Scientist: A lysine on one of the target's helices stands out at this site, a positive charge amid hydrophobic side chains. The target is an ELM2 domain-containing protein from Alkaliphilus, possibly just one domain of it.

Its sequence is: MMELQLAKNKLVADNYTCVVVSKGVVCYTSVEKGIKPLMLPLMQDKNIFSNMVLADKIIGKAAALLVIYSGITKVYADTMSSEAKKIFEKNNVHYEYQVEVPYILNRDKTSICPIEKLVEKIDSPDDAYNEIKEFLIK

The starting 71-residue minibinder is: NLNLTNKEVIRLAMAKRQFAASFGPKERAAFLRRMRRQLRPLLEAAAKRAGGKNSKKFEDVFEVIFRDEDY

Structure prediction before any mutation:
């Protein structure tokens, strides 16, 4: 997929953490880690990423549910969690990755990411978005 | 005086957060506090000009932009 390869190449070449491509054009980038690169645009406009392609350094279950919520159709990740793969397979999202891991750890720490724990028992994309939003607002 | 809309203030706030991403934690926290202080009056003025329309949505995202947590 040319758009997915473009997103992956941009992510790596310019050391971004998050790249979104639409119709062959890079339309969004971030260098921030975590869930905020996806959440902040989605809080402004649910449709901002609809039918677009994502490359991200790390995709866990929370990011996977937000991908479904947002209407992103193809993803690449350097690191993808096993739960994220299950979400994408269930929802027919095309995915690629370099490394699969069982858990996403908190950034530079030894515990499970708080956002991953927050969505551990959530399967609805809408519920995940709302729970993450409420957590971030607090 | 600039007459920025809610969307324009949020776009500016996101740009400031993105700019701070490469700062060390102490410098980032200080910069984000300063930017929040400078931009919040602009958001409030934009909300007033819009008659309060969508003000909670924009206030919520504004506060999340300036939170120092790295989630």
């Amino acid at each position: 997929m040319m758009e997915l390869q473009l997103a992956k190449n941009k992510l790596v070449a310019d050391n971004y953490t998050c790249v979104v491509v639409s119709k062959g054009v890079v339309c969004y980038t971030s260098v921030e880690k975590g869930i905020k690169p996806l959440m902040l645009p989605l809080m402004q406009d649910k449709n901002i990423f609809s039918n677009m392609v994502l490359a991200d350094k790390i995709i866990g279950k929370a990011a996977a549910l937000l991908v479904i919520y947002s209407g992103i159709t193809k993803v690449y990740a350097d690191t993808m969690s096993s739960e994220a793969k299950k979400i994408f397979e269930k929802n027919n999202v095309h995915y690629e990755y370099q490394v699969e891991v069982p858990y996403i750890l908190n950034r530079d720490k030894t515990s499970i990411c708080p956002i991953e724990k927050l969505v551990e028992k959530i399967d609805s994309p809408d519920d995940a978005y709302n729970e993450i939003k409420e957590f971030l607002i607090k | 005086n600039l007459n920025l809309t809610n969307k324009e203030v949020i776009r500016l706030a996101m740009a400031k957060r993105q700019f701070a991403a490469s700062f060390g934690p102490k410098e980032r926290a200080a910069f984000l506090r300063r930017m929040r202080r400078q931009l919040r009056p602009l958001l409030e003025a934009a909300a007033k000009r819009a008659g309060g329309k969508n003000s909670k949505k924009f206030e919520d995202v504004f506060e999340v932009i300036f939170r120092d947590e790295d989630y």

Colleague: That lysine is target Lys36. Every structure and outcome here is a computed prediction, with no assay behind it. Each variant is compared with the template, the best design so far.

Scientist: What about glutamine in place of the binder's Asn6, a first-helix residue with no steady target contact?

Colleague: Predicted binding is improved, so this becomes the template. Gln6 makes no steady contact either. Binder Lys57 now packs against target Gln44, so the benefit may be indirect.

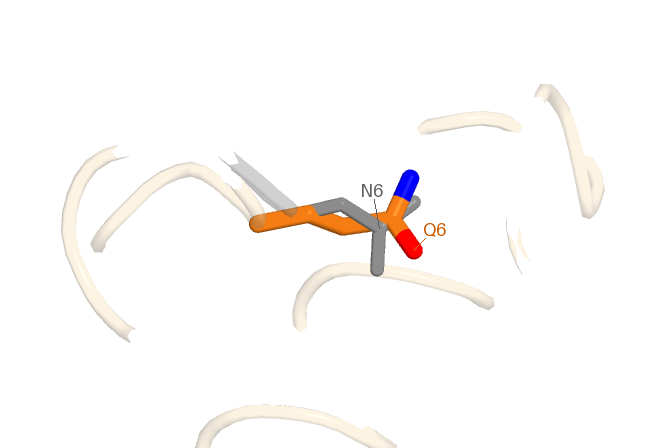
Glutamine in place of Asn6, with the old side chain gray and the new one orange; target residues, blue in these close-ups, are too distant to appear. Throughout, dashed lines are the polar contacts of just the one model drawn; the text counts only contacts that most of the models share.

Scientist: Suppose arginine replaces Met14, tyrosine replaces Arg17 and alanine replaces Val64. In the first helix, Met14 grazes target Tyr28, Leu40, Pro41 and Gln44, and Arg17 forms a salt bridge with target Glu32. Third-helix Val64 nestles against target Lys36, Leu40, Leu136 and Ile137.

Colleague: Predicted binding is greatly reduced, and no reliable pose emerges. Losing a salt bridge and shrinking a hydrophobic side chain could both hurt, but the substitutions' effects can't be separated.

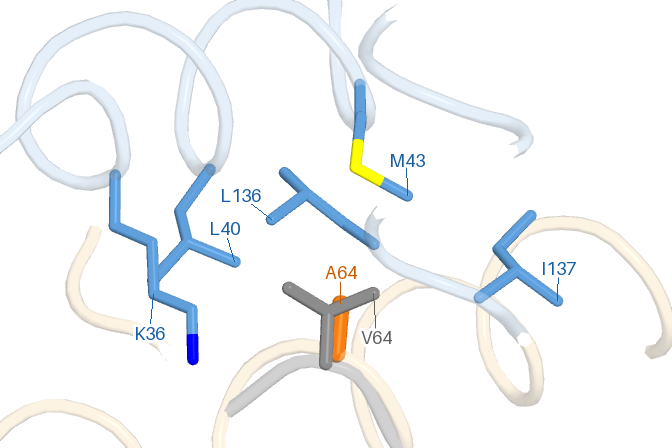
Alanine in place of Val64, overlaid on the template's pose beside target Lys36, Leu40, Leu136 and Ile137.

Scientist: And tryptophan in place of Asp60, valine in place of Ile65 and glutamine in place of Arg67? In the third helix, Asp60 touches target Ile137 and Ile65 touches target Leu40. Arg67, in the tail loop, hydrogen-bonds to target Lys36 and the backbone of target Leu136, Ile137 and Lys138.

Colleague: The combination is computed to be highly unfavorable, leaving the binder's placement uncertain. It removes two charges and trims a hydrophobic contact, and any of those might be responsible.

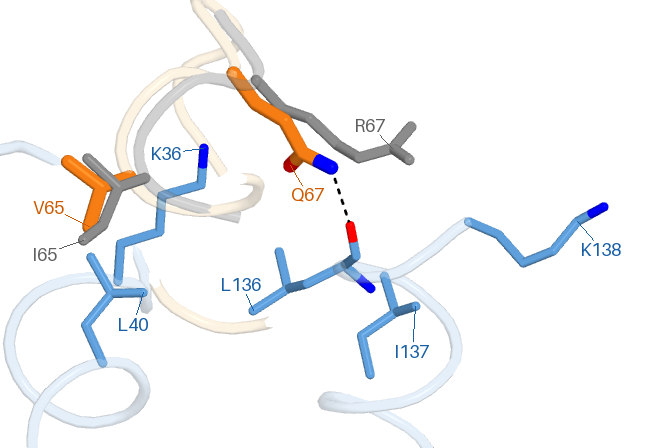
Glutamine in place of Arg67 and valine in place of Ile65, with target Lys36, Leu40 and Leu136 to Lys138.

Scientist: How about glutamate in place of Met14, asparagine in place of Asp60 and leucine in place of Val61? The first two lie by target Pro41 and Ile137 respectively, while third-helix Val61 rests on target Met43 and Gln44.

Colleague: These are predicted to diminish binding sharply, with no dependable complex. Charge beside a hydrophobic patch, the lost acid or the longer side chain could each contribute.

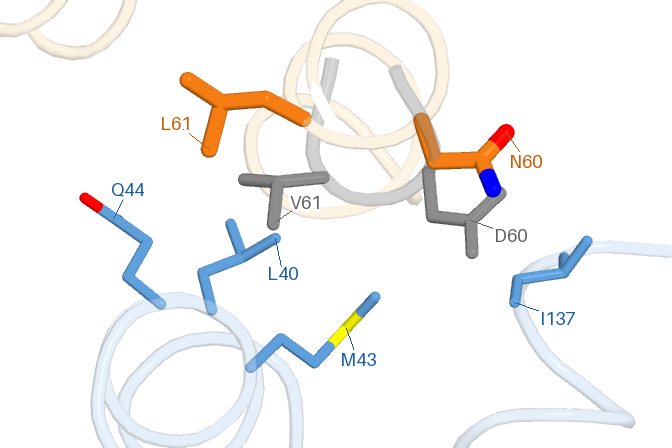
Leucine in place of Val61 and asparagine in place of Asp60, overlaid on the template's pose near target Met43, Gln44 and Ile137.

Scientist: What does tryptophan in place of Val61 do alone, at that contact with target Met43 and Gln44?

Colleague: Predicted binding is severely reduced, and the binder finds no convincing position. The large indole ring probably overfills a space that suits valine.

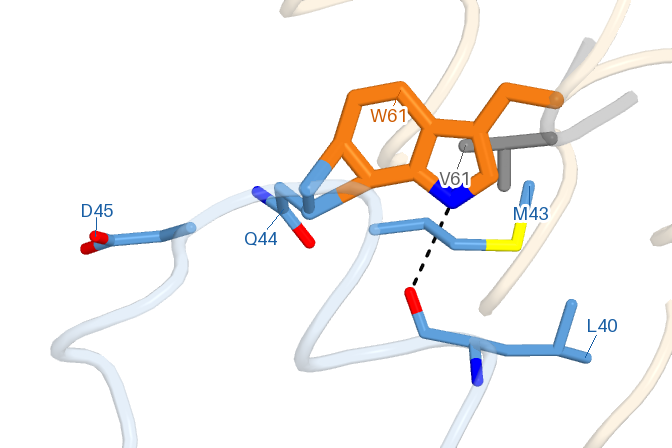
Tryptophan in place of Val61, with target Leu40, Met43, Gln44 and Asp45.

Scientist: In the tail, Glu69 shares a backbone hydrogen bond with target Lys36. What about tyrosine in its place?

Colleague: That is computed to be unfavorable. The hydrogen bond disappears, and Tyr69 only brushes target Lys36, Phe135 and Leu136. Such light contact probably can't compensate for removing an acid near the lysine.

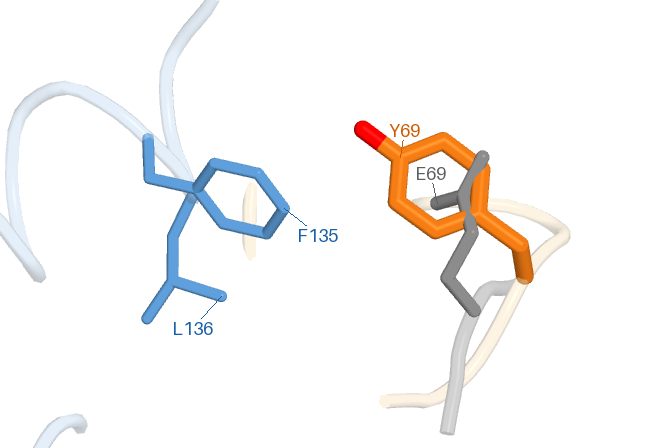
Tyrosine in place of Glu69, with target Phe135 and Leu136.

Scientist: And arginine in place of Ile10, which leans on target Gln44 from the first helix?

Colleague: Predicted binding is much reduced, without a trustworthy pose. A long, charged side chain may be a poor substitute for isoleucine's compact packing.

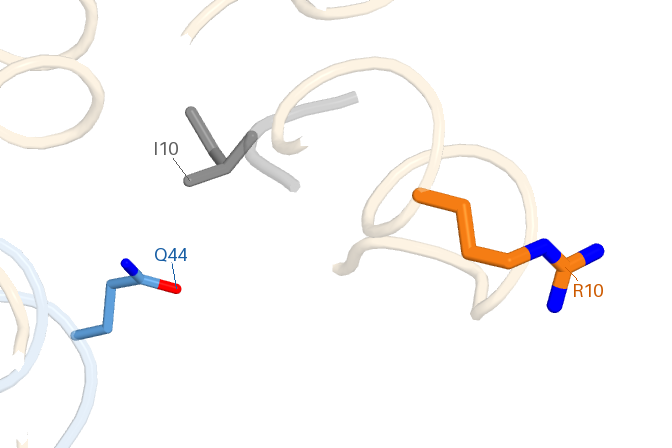
Arginine in place of Ile10, overlaid on the template's pose beside target Gln44.

Scientist: Asp60 sits against hydrophobic target Ile137. How does leucine in its place fare?

Colleague: It is predicted to diminish binding greatly. Leu60 still touches Ile137, and binder Gln18 even gains a hydrogen bond to the backbone of target Val31. The contacts don't explain the loss, though the missing charge may matter.

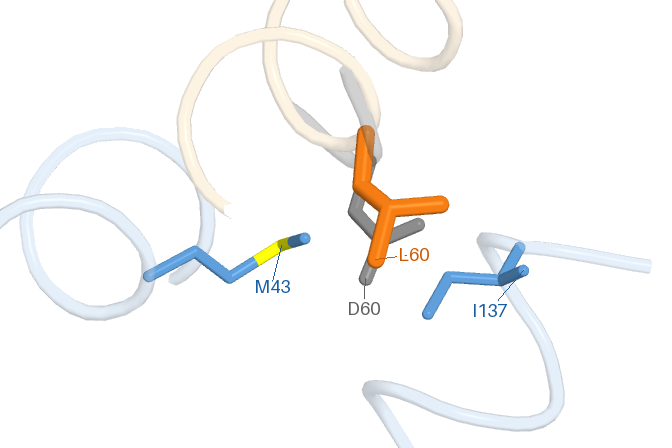
Leucine in place of Asp60, with target Met43 and Ile137.

Scientist: What about lysine in place of Arg67? Besides its hydrogen bonds, the arginine packs against target Ile137 and Lys138.

Colleague: Predicted binding is greatly improved, giving a new template. Lys67 sheds that packing but keeps the bonds to target Lys36 and the backbone of target Leu136 to Lys138. Its compact ammonium group may fit the carbonyl oxygens at this helix end better than arginine's broad tip.

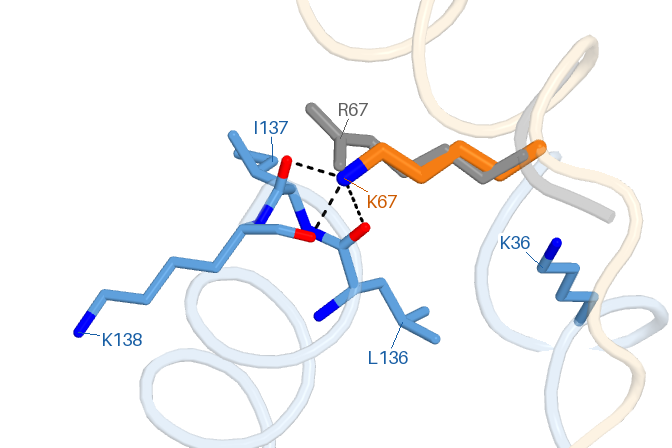
Lysine in place of Arg67, with target Lys36, Leu136, Ile137 and Lys138.

Scientist: Take leucine in place of Val64, which now contacts target Lys36, Leu40, Met43, Leu136 and Ile137.

Colleague: The substitution is computed to be unfavorable. Leu64 keeps its backbone hydrogen bond to Lys36 but loses Ile137. Binder Arg28 gains a salt bridge to target Glu32, and binder Tyr71 reaches target Leu136, suggesting that the extra bulk shifts the binder into a poorer fit.

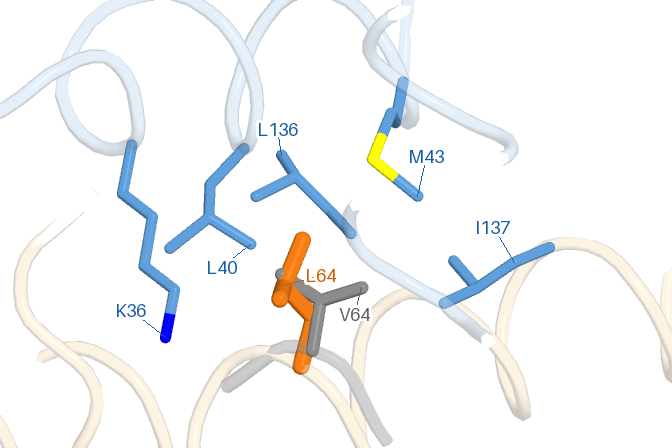
Leucine in place of Val64, with target Lys36, Leu40, Met43, Leu136 and Ile137.

Scientist: And aspartate in place of Glu69, the residue with a backbone hydrogen bond to target Lys36?

Colleague: This is predicted to boost binding and is carried forward. Asp69 forms a salt bridge with Lys36, and binder Tyr71 gains a backbone hydrogen bond to the same residue. The shorter side chain seems to position its charge better.

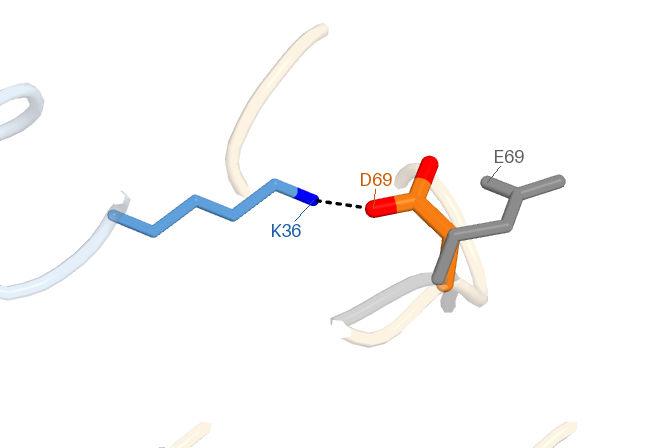
Aspartate in place of Glu69, with target Lys36.

Scientist: Gln38, in the binder's second helix, has no steady target contact. What happens with glutamate in its place?

Colleague: Predicted binding is drastically reduced, and the pose becomes uncertain. No interface contact accounts for this; the new charge might disturb the binder's own fold.

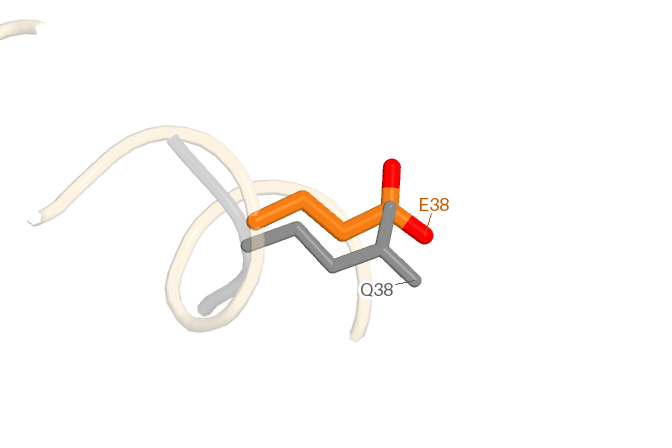
Glutamate in place of Gln38, overlaid on the template's pose, with no target residue close enough to draw.

Scientist: How about glutamate in place of Asp60, against target Ile137?

Colleague: Predicted binding is essentially unchanged, so the template keeps aspartate. Glu60 makes the same contact. Since every variant with a neutral residue here fares badly, charge seems more important than length.

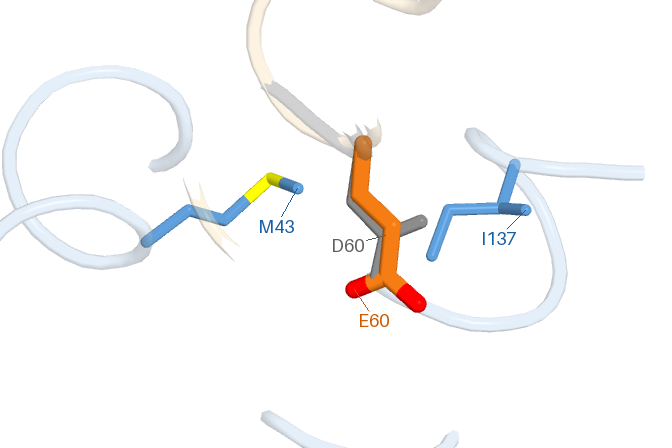
Glutamate in place of Asp60, with target Met43 and Ile137.

Scientist: Consider phenylalanine in place of the terminal Tyr71. The tyrosine packs against target Pro114, Ile115 and Phe135, and its backbone hydrogen-bonds with that of target Ile35 and Lys36.

Colleague: That is computed to be strongly unfavorable, with no credible binding pose. Only a hydroxyl is removed, so it presumably matters, although these contacts don't show why.

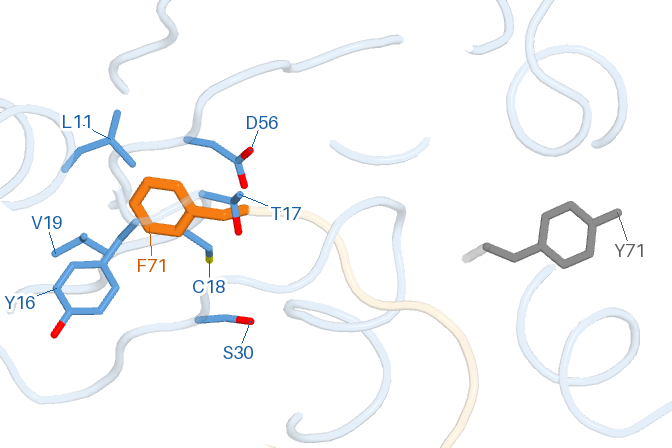
Phenylalanine in place of Tyr71, overlaid on the template's pose, with target Leu11, Tyr16, Cys18, Val19, Ser30 and Asp56 drawn.

Scientist: What about arginine in place of Met14 by itself? The methionine now lies on target Leu40 and Pro41.

Colleague: It is predicted to diminish binding steeply, again without a reliable pose. This hydrophobic patch probably tolerates charge poorly, which would also fit the variant containing glutamate here.

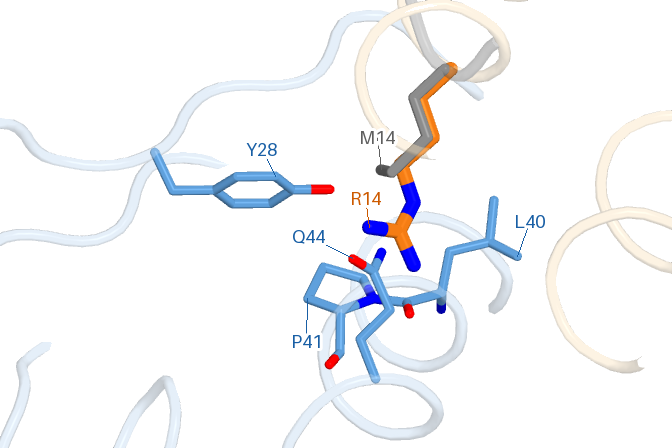
Arginine in place of Met14, overlaid on the template's pose near target Tyr28, Leu40, Pro41 and Gln44.

Scientist: And glutamate in place of Gln18, leucine in place of Phe23 and lysine in place of the binder's Arg36? First-helix Gln18 touches target Val31. Phe23, in a loop, and second-helix Arg36 make no steady target contact.

Colleague: Predicted binding is improved, and all three enter the template. Glu18 packs against target Ser30 and hydrogen-bonds to it and to the backbone of target Val31. The other two remain without steady contacts, and binder Lys67 loses its backbone bond to target Lys36. The new hydrogen bonds may help, but no variant isolates their effect.

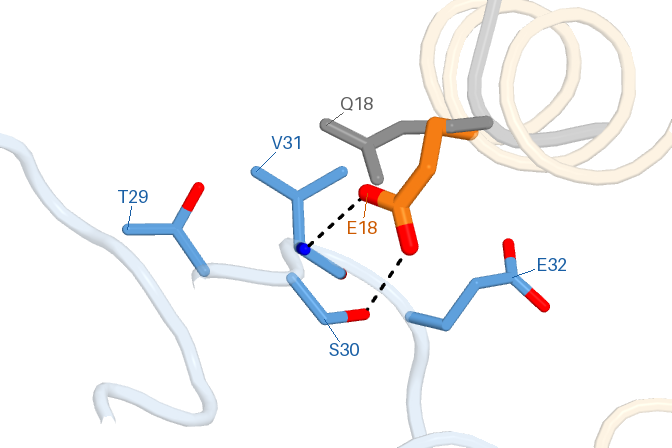
Glutamate in place of Gln18, with target Thr29, Ser30, Val31 and Glu32.

Scientist: Which design is best overall?

Colleague: That last one, carrying Gln6, Glu18, Leu23, Lys36, Lys67 and Asp69. Its modelled interface is confident, and predicted binding is greatly improved over the start.

Its sequence is: NLNLTQKEVIRLAMAKREFAASLGPKERAAFLRRMKRQLRPLLEAAAKRAGGKNSKKFEDVFEVIFKDDDY

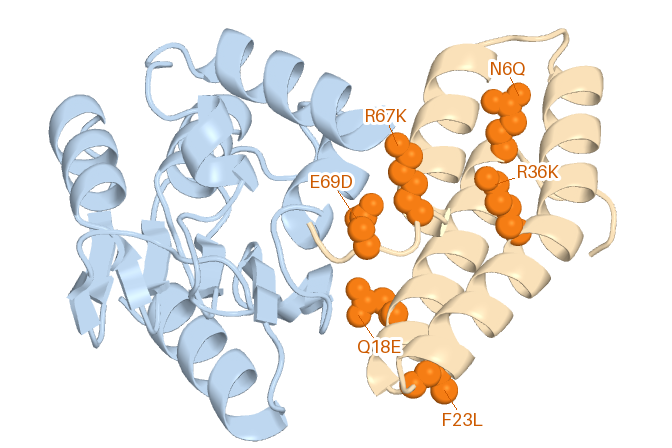
The final complex, with the target pale blue, the binder pale orange and the side chains that differ from the start as orange spheres.

Scientist: So what does this target want from a binder?

Colleague: The predictions favor modestly sized hydrophobic side chains against target Leu40, Pro41, Met43, Gln44, Leu136 and Ile137, supplied by the binder's Ile10, Met14, Val61, Val64 and Ile65. In the tail, they favor Lys67 at the target's terminal backbone, Asp69 paired with target Lys36, and Tyr71 against target Pro114 and Phe135. Position 60 prefers an acid of either length.

The best model also pairs binder Arg17 with target Glu32, binder Glu18 with target Ser30 and binder Asp70 with target Arg107, though none of those pairs is tested alone. The predictions argue against extra bulk at binder positions 61 and 64, charge at 10 and 14, glutamate at 38, and removing Tyr71's hydroxyl.